# Antibody Fv mutants against UPF0235 protein DKM22_03425

The binder covered a face of β-strands, together with the adjoining loops, on UPF0235 protein DKM22_03425 from Candidatus Melainabacteria. This surface mixed exposed hydrophobic side chains with lysines and small polar residues. All structures and mutation effects described here were computed, and none was measured in an experiment.

Target sequence: MVNFLKETDKGLIIHLKIIPNSSKCDIVFEETFLKVKVTAQPIENKANKNLIEYLAKRLHRAKTSIQIVKGETSKEKTVFIEGMTSKDFIDQLS

Starting Fv: VH: QVQLVQSGAEVKKPGASVKVSCKASGYTFTDYAMEWVRQAPRQGLEWMGEIEPDDGTARLNQKFKDRVTMTRDTSTSTVYMELSSLRSEDTAVYYCARIVFFTDHNYWGQGTLVTVSS VL: DIVMTQTPLSLSVTPGQPASISCRSSQSENAYLLPYLLYWYLHKPGQPPQLLIYEGSKRASGVPDRFSGSGSGTDFTLKISRVEAEDVGVYYCMQNLQTPLTFGGGTKVEIK

Predicted complex (target, then binder):
Amino acid sequence: MVNFLKETDKGLIIHLKIIPNSSKCDIVFEETFLKVKVTAQPIENKANKNLIEYLAKRLHRAKTSIQIVKGETSKEKTVFIEGMTSKDFIDQLS
Amino acid sequence: QVQLVQSGAEVKKPGASVKVSCKASGYTFTDYAMEWVRQAPRQGLEWMGEIEPDDGTARLNQKFKDRVTMTRDTSTSTVYMELSSLRSEDTAVYYCARIVFFTDHNYWGQGTLVTVSS
Amino acid sequence: DIVMTQTPLSLSVTPGQPASISCRSSQSENAYLLPYLLYWYLHKPGQPPQLLIYEGSKRASGVPDRFSGSGSGTDFTLKISRVEAEDVGVYYCMQNLQTPLTFGGGTKVEIK
């Protein structure tokens, strides 16, 4: 199930783990977290920027609507996307 | 089933160091951060920091930053917490824990009593 | 750092009677996320902390339905509808919104 997504009245909370240095950007569902592969090196700004850019493109959202709430310097992150529902998220990835 | 098994009790003198181990089993060790929490006598629970086992990155409570080192050995699925320059107020039970967001997947080691006395 | 303030510091409860414990967060930024990242633990002597409530209101597996959590924003409550002898211990709220993870100061519950 999608235990790593929580819908709020202002948007969607996502628990994810970033995997830098991947051959392509991709999203993989794990049991309790979303694994997000990015191509950027594990340099703090580059990997986070790539994560936001990828999510924005993949989910059809403005980059400014995506916020890393926790884990700025960690592979394990809490991300918030303004105005998104769990259904929107699942539909965009299917 | 998930288990976290910690090393045994320690008695140390002020100024020494202690290294507590926490061996994980029953899950993919490198997928989840490990937390360290302590409780001194008649005190509340206090978070010391966390380690990401896949690359060893640690985030430490600033209170302990200069005295705590967290490491891991992926071949044995074990994390370590070392506290240096021990003081009597470091006498506490030290716990490792795996706390996962948005679930009740919350697992704690049995605790390790560290006693600091002269 | 987010400060979690619990009241009362202790409760002495007649068996079978209800108990109520409050937890307030000092959090101002992103406080709307806290209800999803708020935990309640019971800590008994000689045992590790036991998770009772996650996401502010959800009971962990195996936790009796006499335990309930509620709250929103910065104010949260744990209730025990009928206190039993096995419920004795120190109760803590904890936030997992940001590091450092912080616990409330604890509420000791005992039977009188």

HC and LC denote the binder's heavy and light chains, each numbered sequentially and not by an antibody convention. Each mutant was built on and compared with the reference, meaning the best design up to that point.

## Tryptophan in place of HC Asp55

With tryptophan in place of HC Asp55, the mutant ranked lower than the starting design, which remained the reference. The aspartate, in CDR-H2, had formed a salt bridge with target Lys75. The mutant could not be placed reliably on the target, so its contacts were unknown, but the bulky indole may have been hard to accommodate beside this loop.

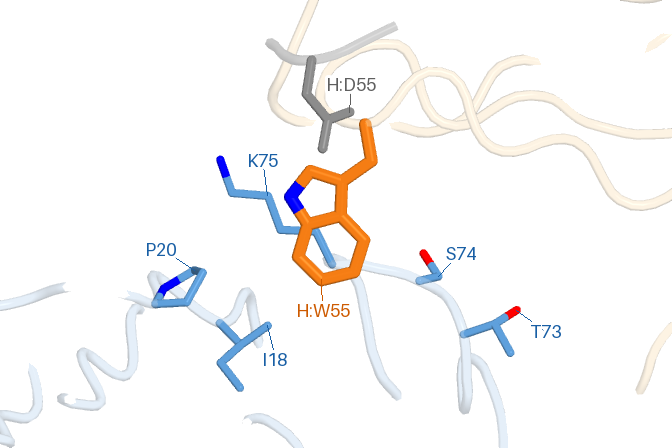
Tryptophan in place of HC Asp55 near target Thr73, Ser74 and Lys75, with the old side chain gray, the new one orange and target residues blue. Here and below, any dashes link polar atoms that lie close in one sampled model; some don't hold up in repeat predictions, and the text doesn't count them.

## Histidine in place of HC Tyr32

Histidine in place of HC Tyr32 was predicted to improve binding and was carried forward. In CDR-H1, the tyrosine had hydrogen-bonded to target Thr32 and rested against target Phe33, whereas histidine hydrogen-bonded to target Thr32 and Glu76. Elsewhere, LC Leu97 gained contact with target Val69, and HC Asp54 lost its salt bridge to target Lys75. A smaller polar side chain possibly fitted this partly polar site more easily.

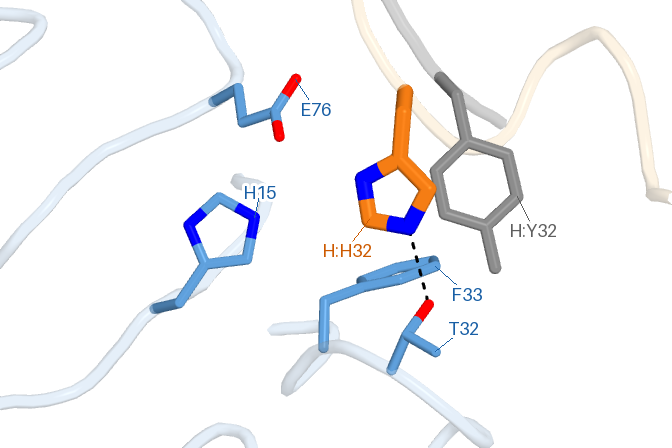
Histidine in place of HC Tyr32, with target His15, Thr32, Phe33 and Glu76.

## Glycine in place of HC Arg59, serine in place of LC Asn96

Computed binding went down with glycine in place of HC Arg59 and serine in place of LC Asn96, and neither was kept. The CDR-H2 arginine had lain against target Ser74 and hydrogen-bonded to it, while the CDR-L3 asparagine had hydrogen-bonded to target Lys70. No dependable model of the complex emerged. Shorter reach or a looser backbone at the glycine might have mattered, but the two mutations could not be judged separately.

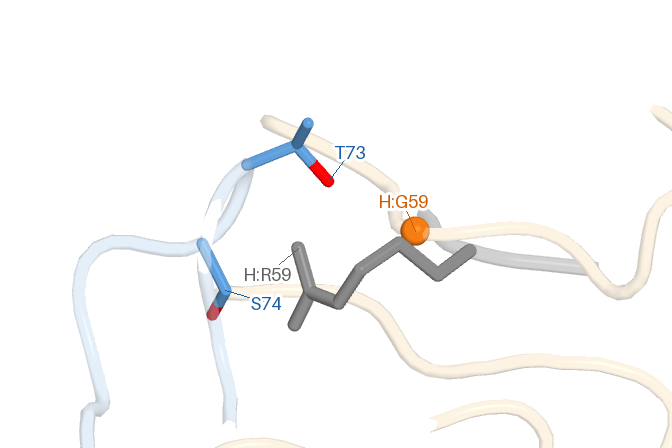
Glycine in place of HC Arg59, with target Thr73 and Ser74.

## Asparagine in place of HC Asp31, leucine in place of LC Tyr32

Asparagine in place of HC Asp31, paired with leucine in place of LC Tyr32, was predicted to be harmful, so the reference stood. The CDR-H1 asparagine touched target Phe33 as the aspartate had. In CDR-L1, leucine retained the tyrosine's contact with target Lys10 but not with target Phe80. Losing the flat aromatic ring may have outweighed a new backbone hydrogen bond between LC Asn96 and target Lys70, although removing the aspartate's charge could also have contributed.

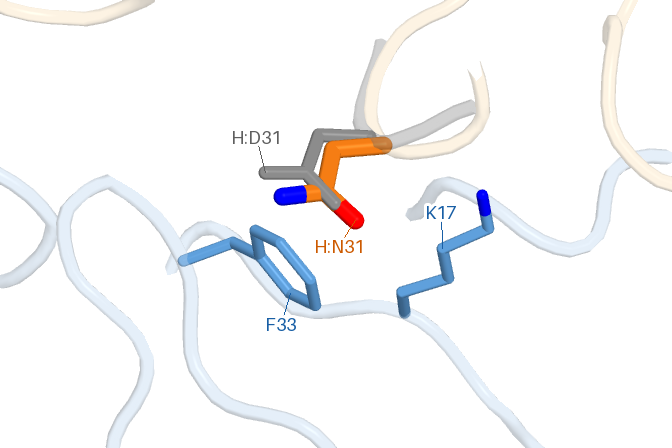
Asparagine in place of HC Asp31, with target Lys17 and Phe33.

## Threonine in place of HC His32

Threonine in place of HC His32 left computed binding about the same, and histidine stayed. Threonine only grazed target Lys17 and Thr32, giving up the hydrogen bonds to target Thr32 and Glu76, while HC Asp31 gained a backbone hydrogen bond to target Lys17. Either that bond compensated, or histidine's advantage over tyrosine had owed more to size than to hydrogen bonding.

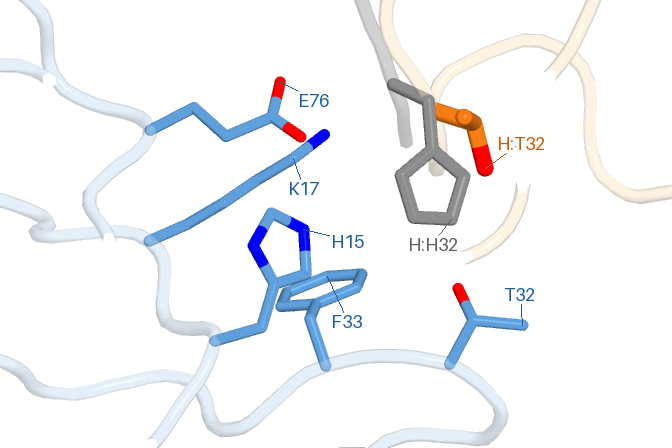
Threonine in place of HC His32, with target Lys17, Thr32, Phe33 and Glu76.

## Tryptophans in place of LC Asn96 and LC Leu97

Tryptophans in place of both LC Asn96 and LC Leu97 were predicted to impair binding and were dropped. The asparagine had supplied a hydrogen bond to target Lys70, and the leucine a hydrophobic contact with target Val69. The mutant's binding geometry was uncertain. Adjacent large rings plausibly crowded CDR-L3, though either alone might have been responsible.

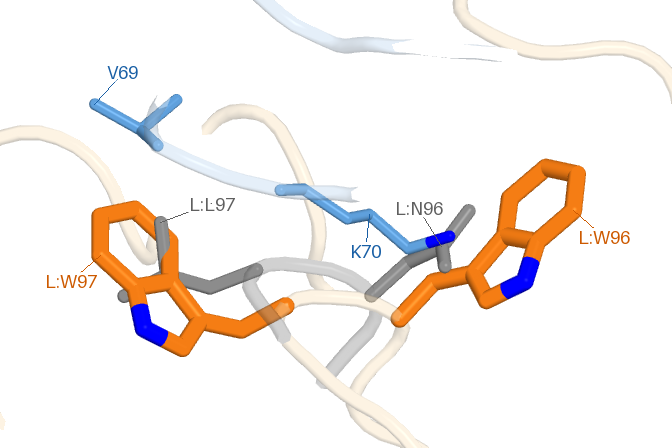
Tryptophans in place of LC Asn96 and LC Leu97, with target Val69 and Lys70.

## Lysine in place of HC Glu52

The mutant with lysine in place of HC Glu52 ranked far lower and was discarded. This CDR-H2 glutamate had nestled against target Ser74 and Lys75, hydrogen-bonding to the serine and to the lysine's backbone. With no trustworthy structure for the mutant, the explanation rested on chemistry: lysine's charged amine cannot accept hydrogen bonds, and it was probably repelled by target Lys75.

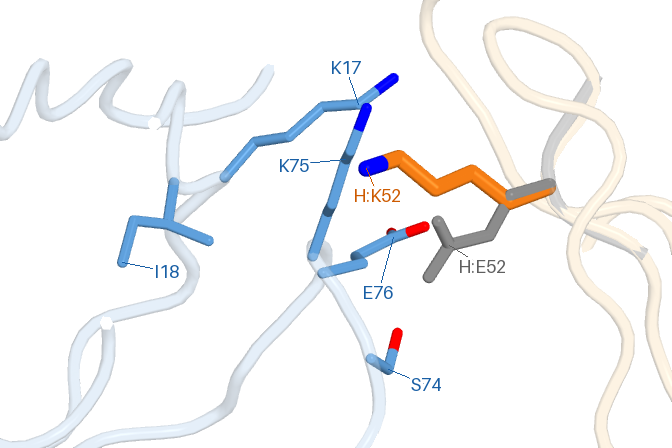
Lysine in place of HC Glu52, overlaid on the reference's pose, with target Lys17, Ser74, Lys75 and Glu76.

## Lysine in place of LC Leu101

Lysine in place of LC Leu101 sent computed binding down, and leucine was retained. This CDR-L3 residue had only brushed target Lys70, so lost contact hardly explained the result, and the mutant's position on the target was unresolved. Repulsion from that target lysine was one possibility, and disturbed packing within the Fv was another.

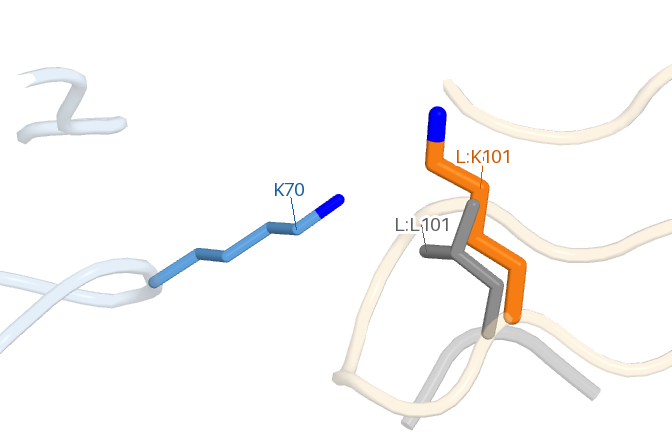
Lysine in place of LC Leu101, with target Lys70.

## Lysine in place of HC Thr57, histidine in place of LC Tyr32

A mutant combining lysine in place of HC Thr57 with histidine in place of LC Tyr32 ranked higher and became the reference. Neither threonine nor lysine at the CDR-H2 position engaged the target consistently, and histidine preserved the tyrosine's contacts with target Lys10 and Phe80. The gains lay elsewhere: HC Asp54 recovered its salt bridge to target Lys75, and HC Phe102 reached target Leu5. The benefit may thus have been indirect, and it could not be assigned to either mutation.

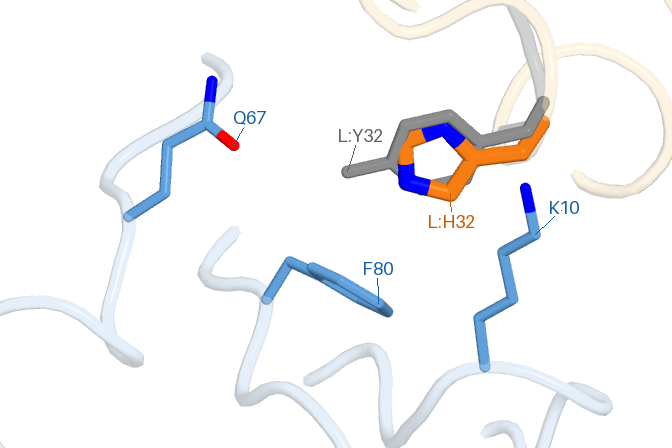
Histidine in place of LC Tyr32, with target Lys10, Gln67 and Phe80.

## Tyrosine in place of HC Arg59

Tyrosine in place of HC Arg59 was predicted to impair binding and was not adopted. The ring lay against target Thr73 and Ser74 without arginine's hydrogen bond to the serine. HC Glu52 lost its packing against target Ser74 and its bond to the target Lys75 backbone, and came up against the like-charged target Glu76. HC His32 also lost its bond to that glutamate. The rigid ring appeared to unsettle the surrounding polar network.

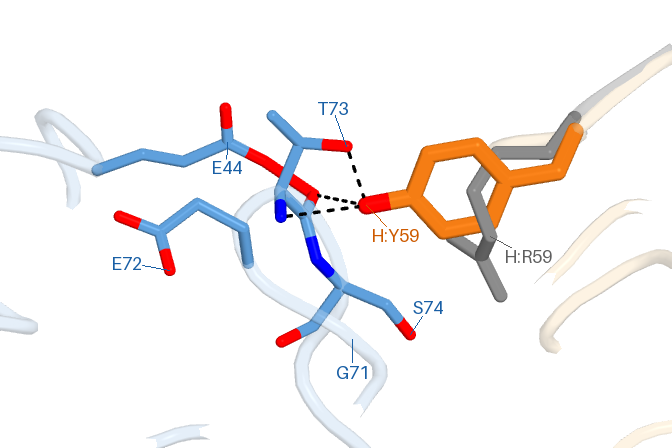
Tyrosine in place of HC Arg59, with target Glu44, Thr73 and Ser74.

## Asparagine in place of HC Ala33

Computed binding went up with asparagine in place of HC Ala33, and this CDR-H1 mutation was kept. Alanine had offered only a backbone hydrogen bond to target Glu76. Asparagine maintained it, packed against that glutamate and hydrogen-bonded to target Ser74, suggesting that the amide reached partners a methyl group could not. HC Glu52 exchanged its packing against target Ser74 for a salt bridge with target Lys75, while HC His32 lost its bond to target Glu76.

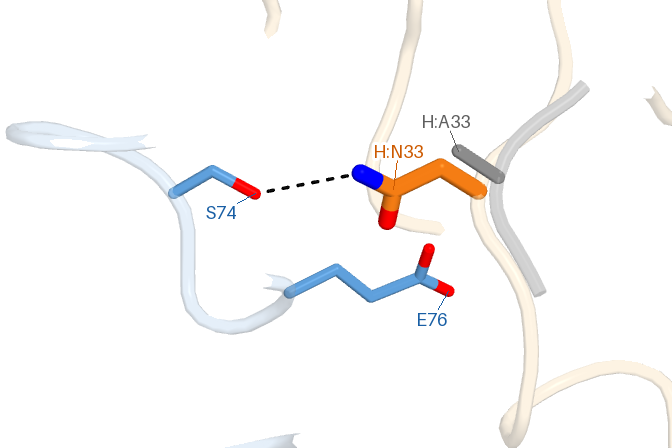
Asparagine in place of HC Ala33, with target Ser74 and Glu76.

## Proline in place of HC Phe101

Proline in place of HC Phe101 was predicted to be helpful and entered the reference. Both residues, in CDR-H3, leaned on target His15. HC His32 now regained its hydrogen bond to target Glu76 and packed against target Thr32 and Glu76. Meanwhile, HC Phe102 lost contact with target Asn3 and Leu5, as did LC His32 with target Phe80. The compact proline may have stiffened its loop or left room for CDR-H1 to settle.

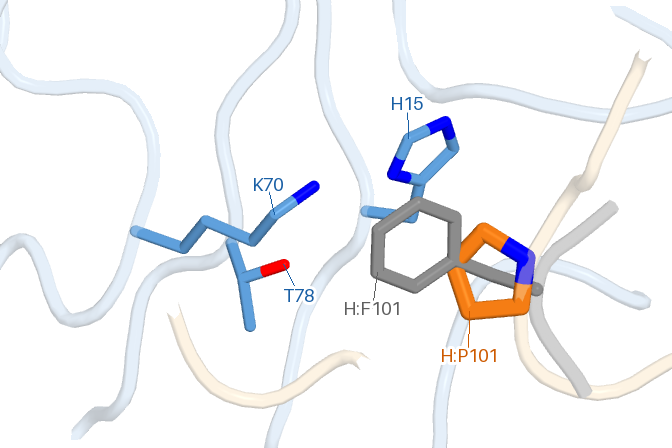
Proline in place of HC Phe101, with target His15, Lys70 and Thr78.

## Glutamate in place of HC Arg59

Glutamate in place of HC Arg59 ranked about level with the reference, which was unchanged. Arginine had packed against target Ser74 and hydrogen-bonded to it and to the target Thr73 backbone, whereas glutamate scarcely reached that threonine. Those bonds were apparently dispensable here, hinting that tyrosine's earlier penalty came from its shape.

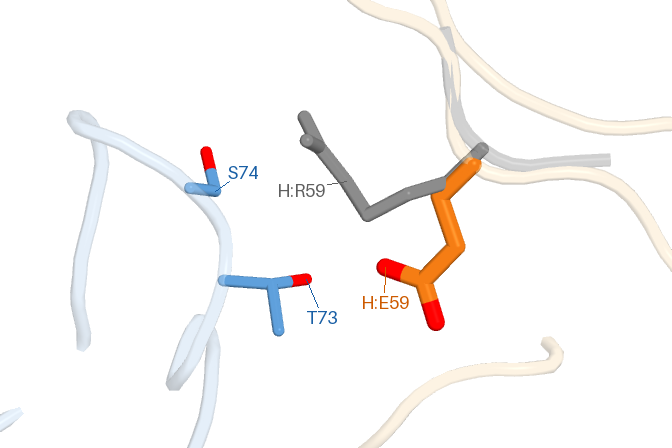
Glutamate in place of HC Arg59, with target Thr73 and Ser74.

## Glutamine in place of HC Glu52

Glutamine in place of HC Glu52 was predicted to be harmless but brought no gain, so glutamate remained. The amide preserved the hydrogen bonds to target Ser74 and the target Lys75 backbone, and simple packing replaced the salt bridge to that lysine. Set beside the lysine mutant, this suggested that the position needed hydrogen-bond acceptance more than negative charge.

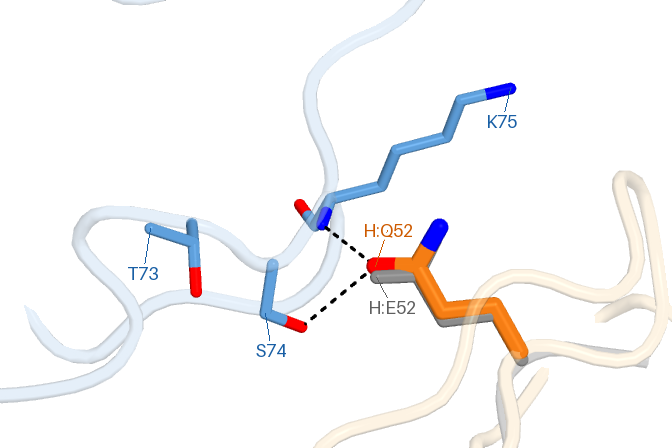
Glutamine in place of HC Glu52, with target Thr73, Ser74 and Lys75.

## Glycine in place of HC Asp55

With glycine in place of HC Asp55, computed binding held roughly steady, and the reference was kept. Glycine made no lasting target contact, and the salt bridges from both HC Asp55 and HC Glu52 to target Lys75 disappeared. Tryptophan's earlier cost therefore more likely reflected bulk than lost charge, although it had been tested on a different reference.

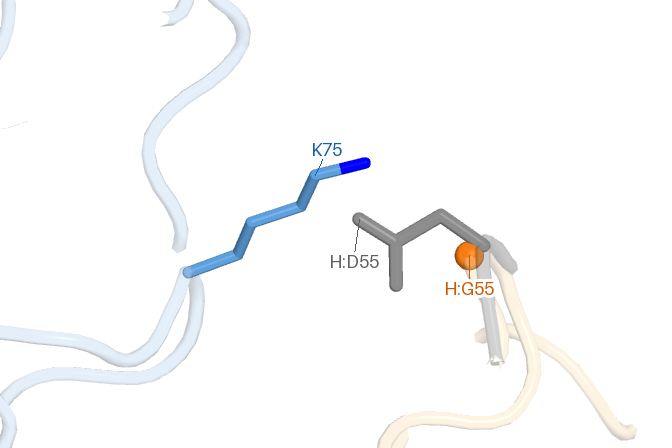
Glycine in place of HC Asp55, with target Lys75.

## The final design and what the predictions favored

The best design was the mutant that introduced proline in place of HC Phe101. It also carried histidine in place of HC Tyr32, asparagine in place of HC Ala33, lysine in place of HC Thr57 and histidine in place of LC Tyr32. It ranked far higher than the start, and its interface was modelled with confidence.

Final Fv: VH: QVQLVQSGAEVKKPGASVKVSCKASGYTFTDHNMEWVRQAPRQGLEWMGEIEPDDGKARLNQKFKDRVTMTRDTSTSTVYMELSSLRSEDTAVYYCARIVPFTDHNYWGQGTLVTVSS VL: DIVMTQTPLSLSVTPGQPASISCRSSQSENAHLLPYLLYWYLHKPGQPPQLLIYEGSKRASGVPDRFSGSGSGTDFTLKISRVEAEDVGVYYCMQNLQTPLTFGGGTKVEIK

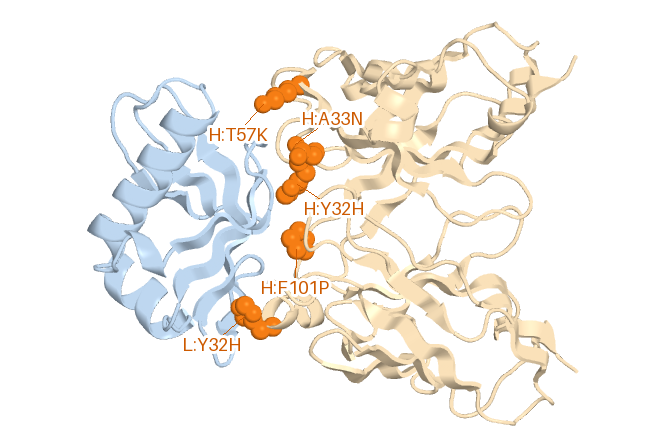
The whole final complex, with the target pale blue, the binder pale orange and side chains that differ from the start as orange spheres.

On the strands, the modelled interface rested on hydrophobic and aromatic residues that were never varied. HC Phe102 covered target Phe4, Lys6, Ile13 and His15, LC Leu33 covered target Ile13, Val69 and Phe80, and LC Tyr36 covered target Lys6, Thr8 and Ile13. Salt bridges joined LC Glu55 to target Lys6, HC Asp54 to target Lys17 and, in the final model, HC Lys57 to target Glu44.

Around target Ser74, Lys75 and Glu76, the predictions favored polar side chains of modest size: histidine or threonine at HC 32, asparagine at HC 33, and glutamate or glutamine at HC 52. They also preferred proline to phenylalanine at HC 101. Paired mutations gave weaker support for a flat ring at LC 32 and for keeping LC Asn96 and LC Leu97. The original charges at HC 55 and HC 59 appeared optional. The predictions argued against bulky aromatics at those two positions, against lysine at LC 101 and, most strongly, against lysine at HC 52.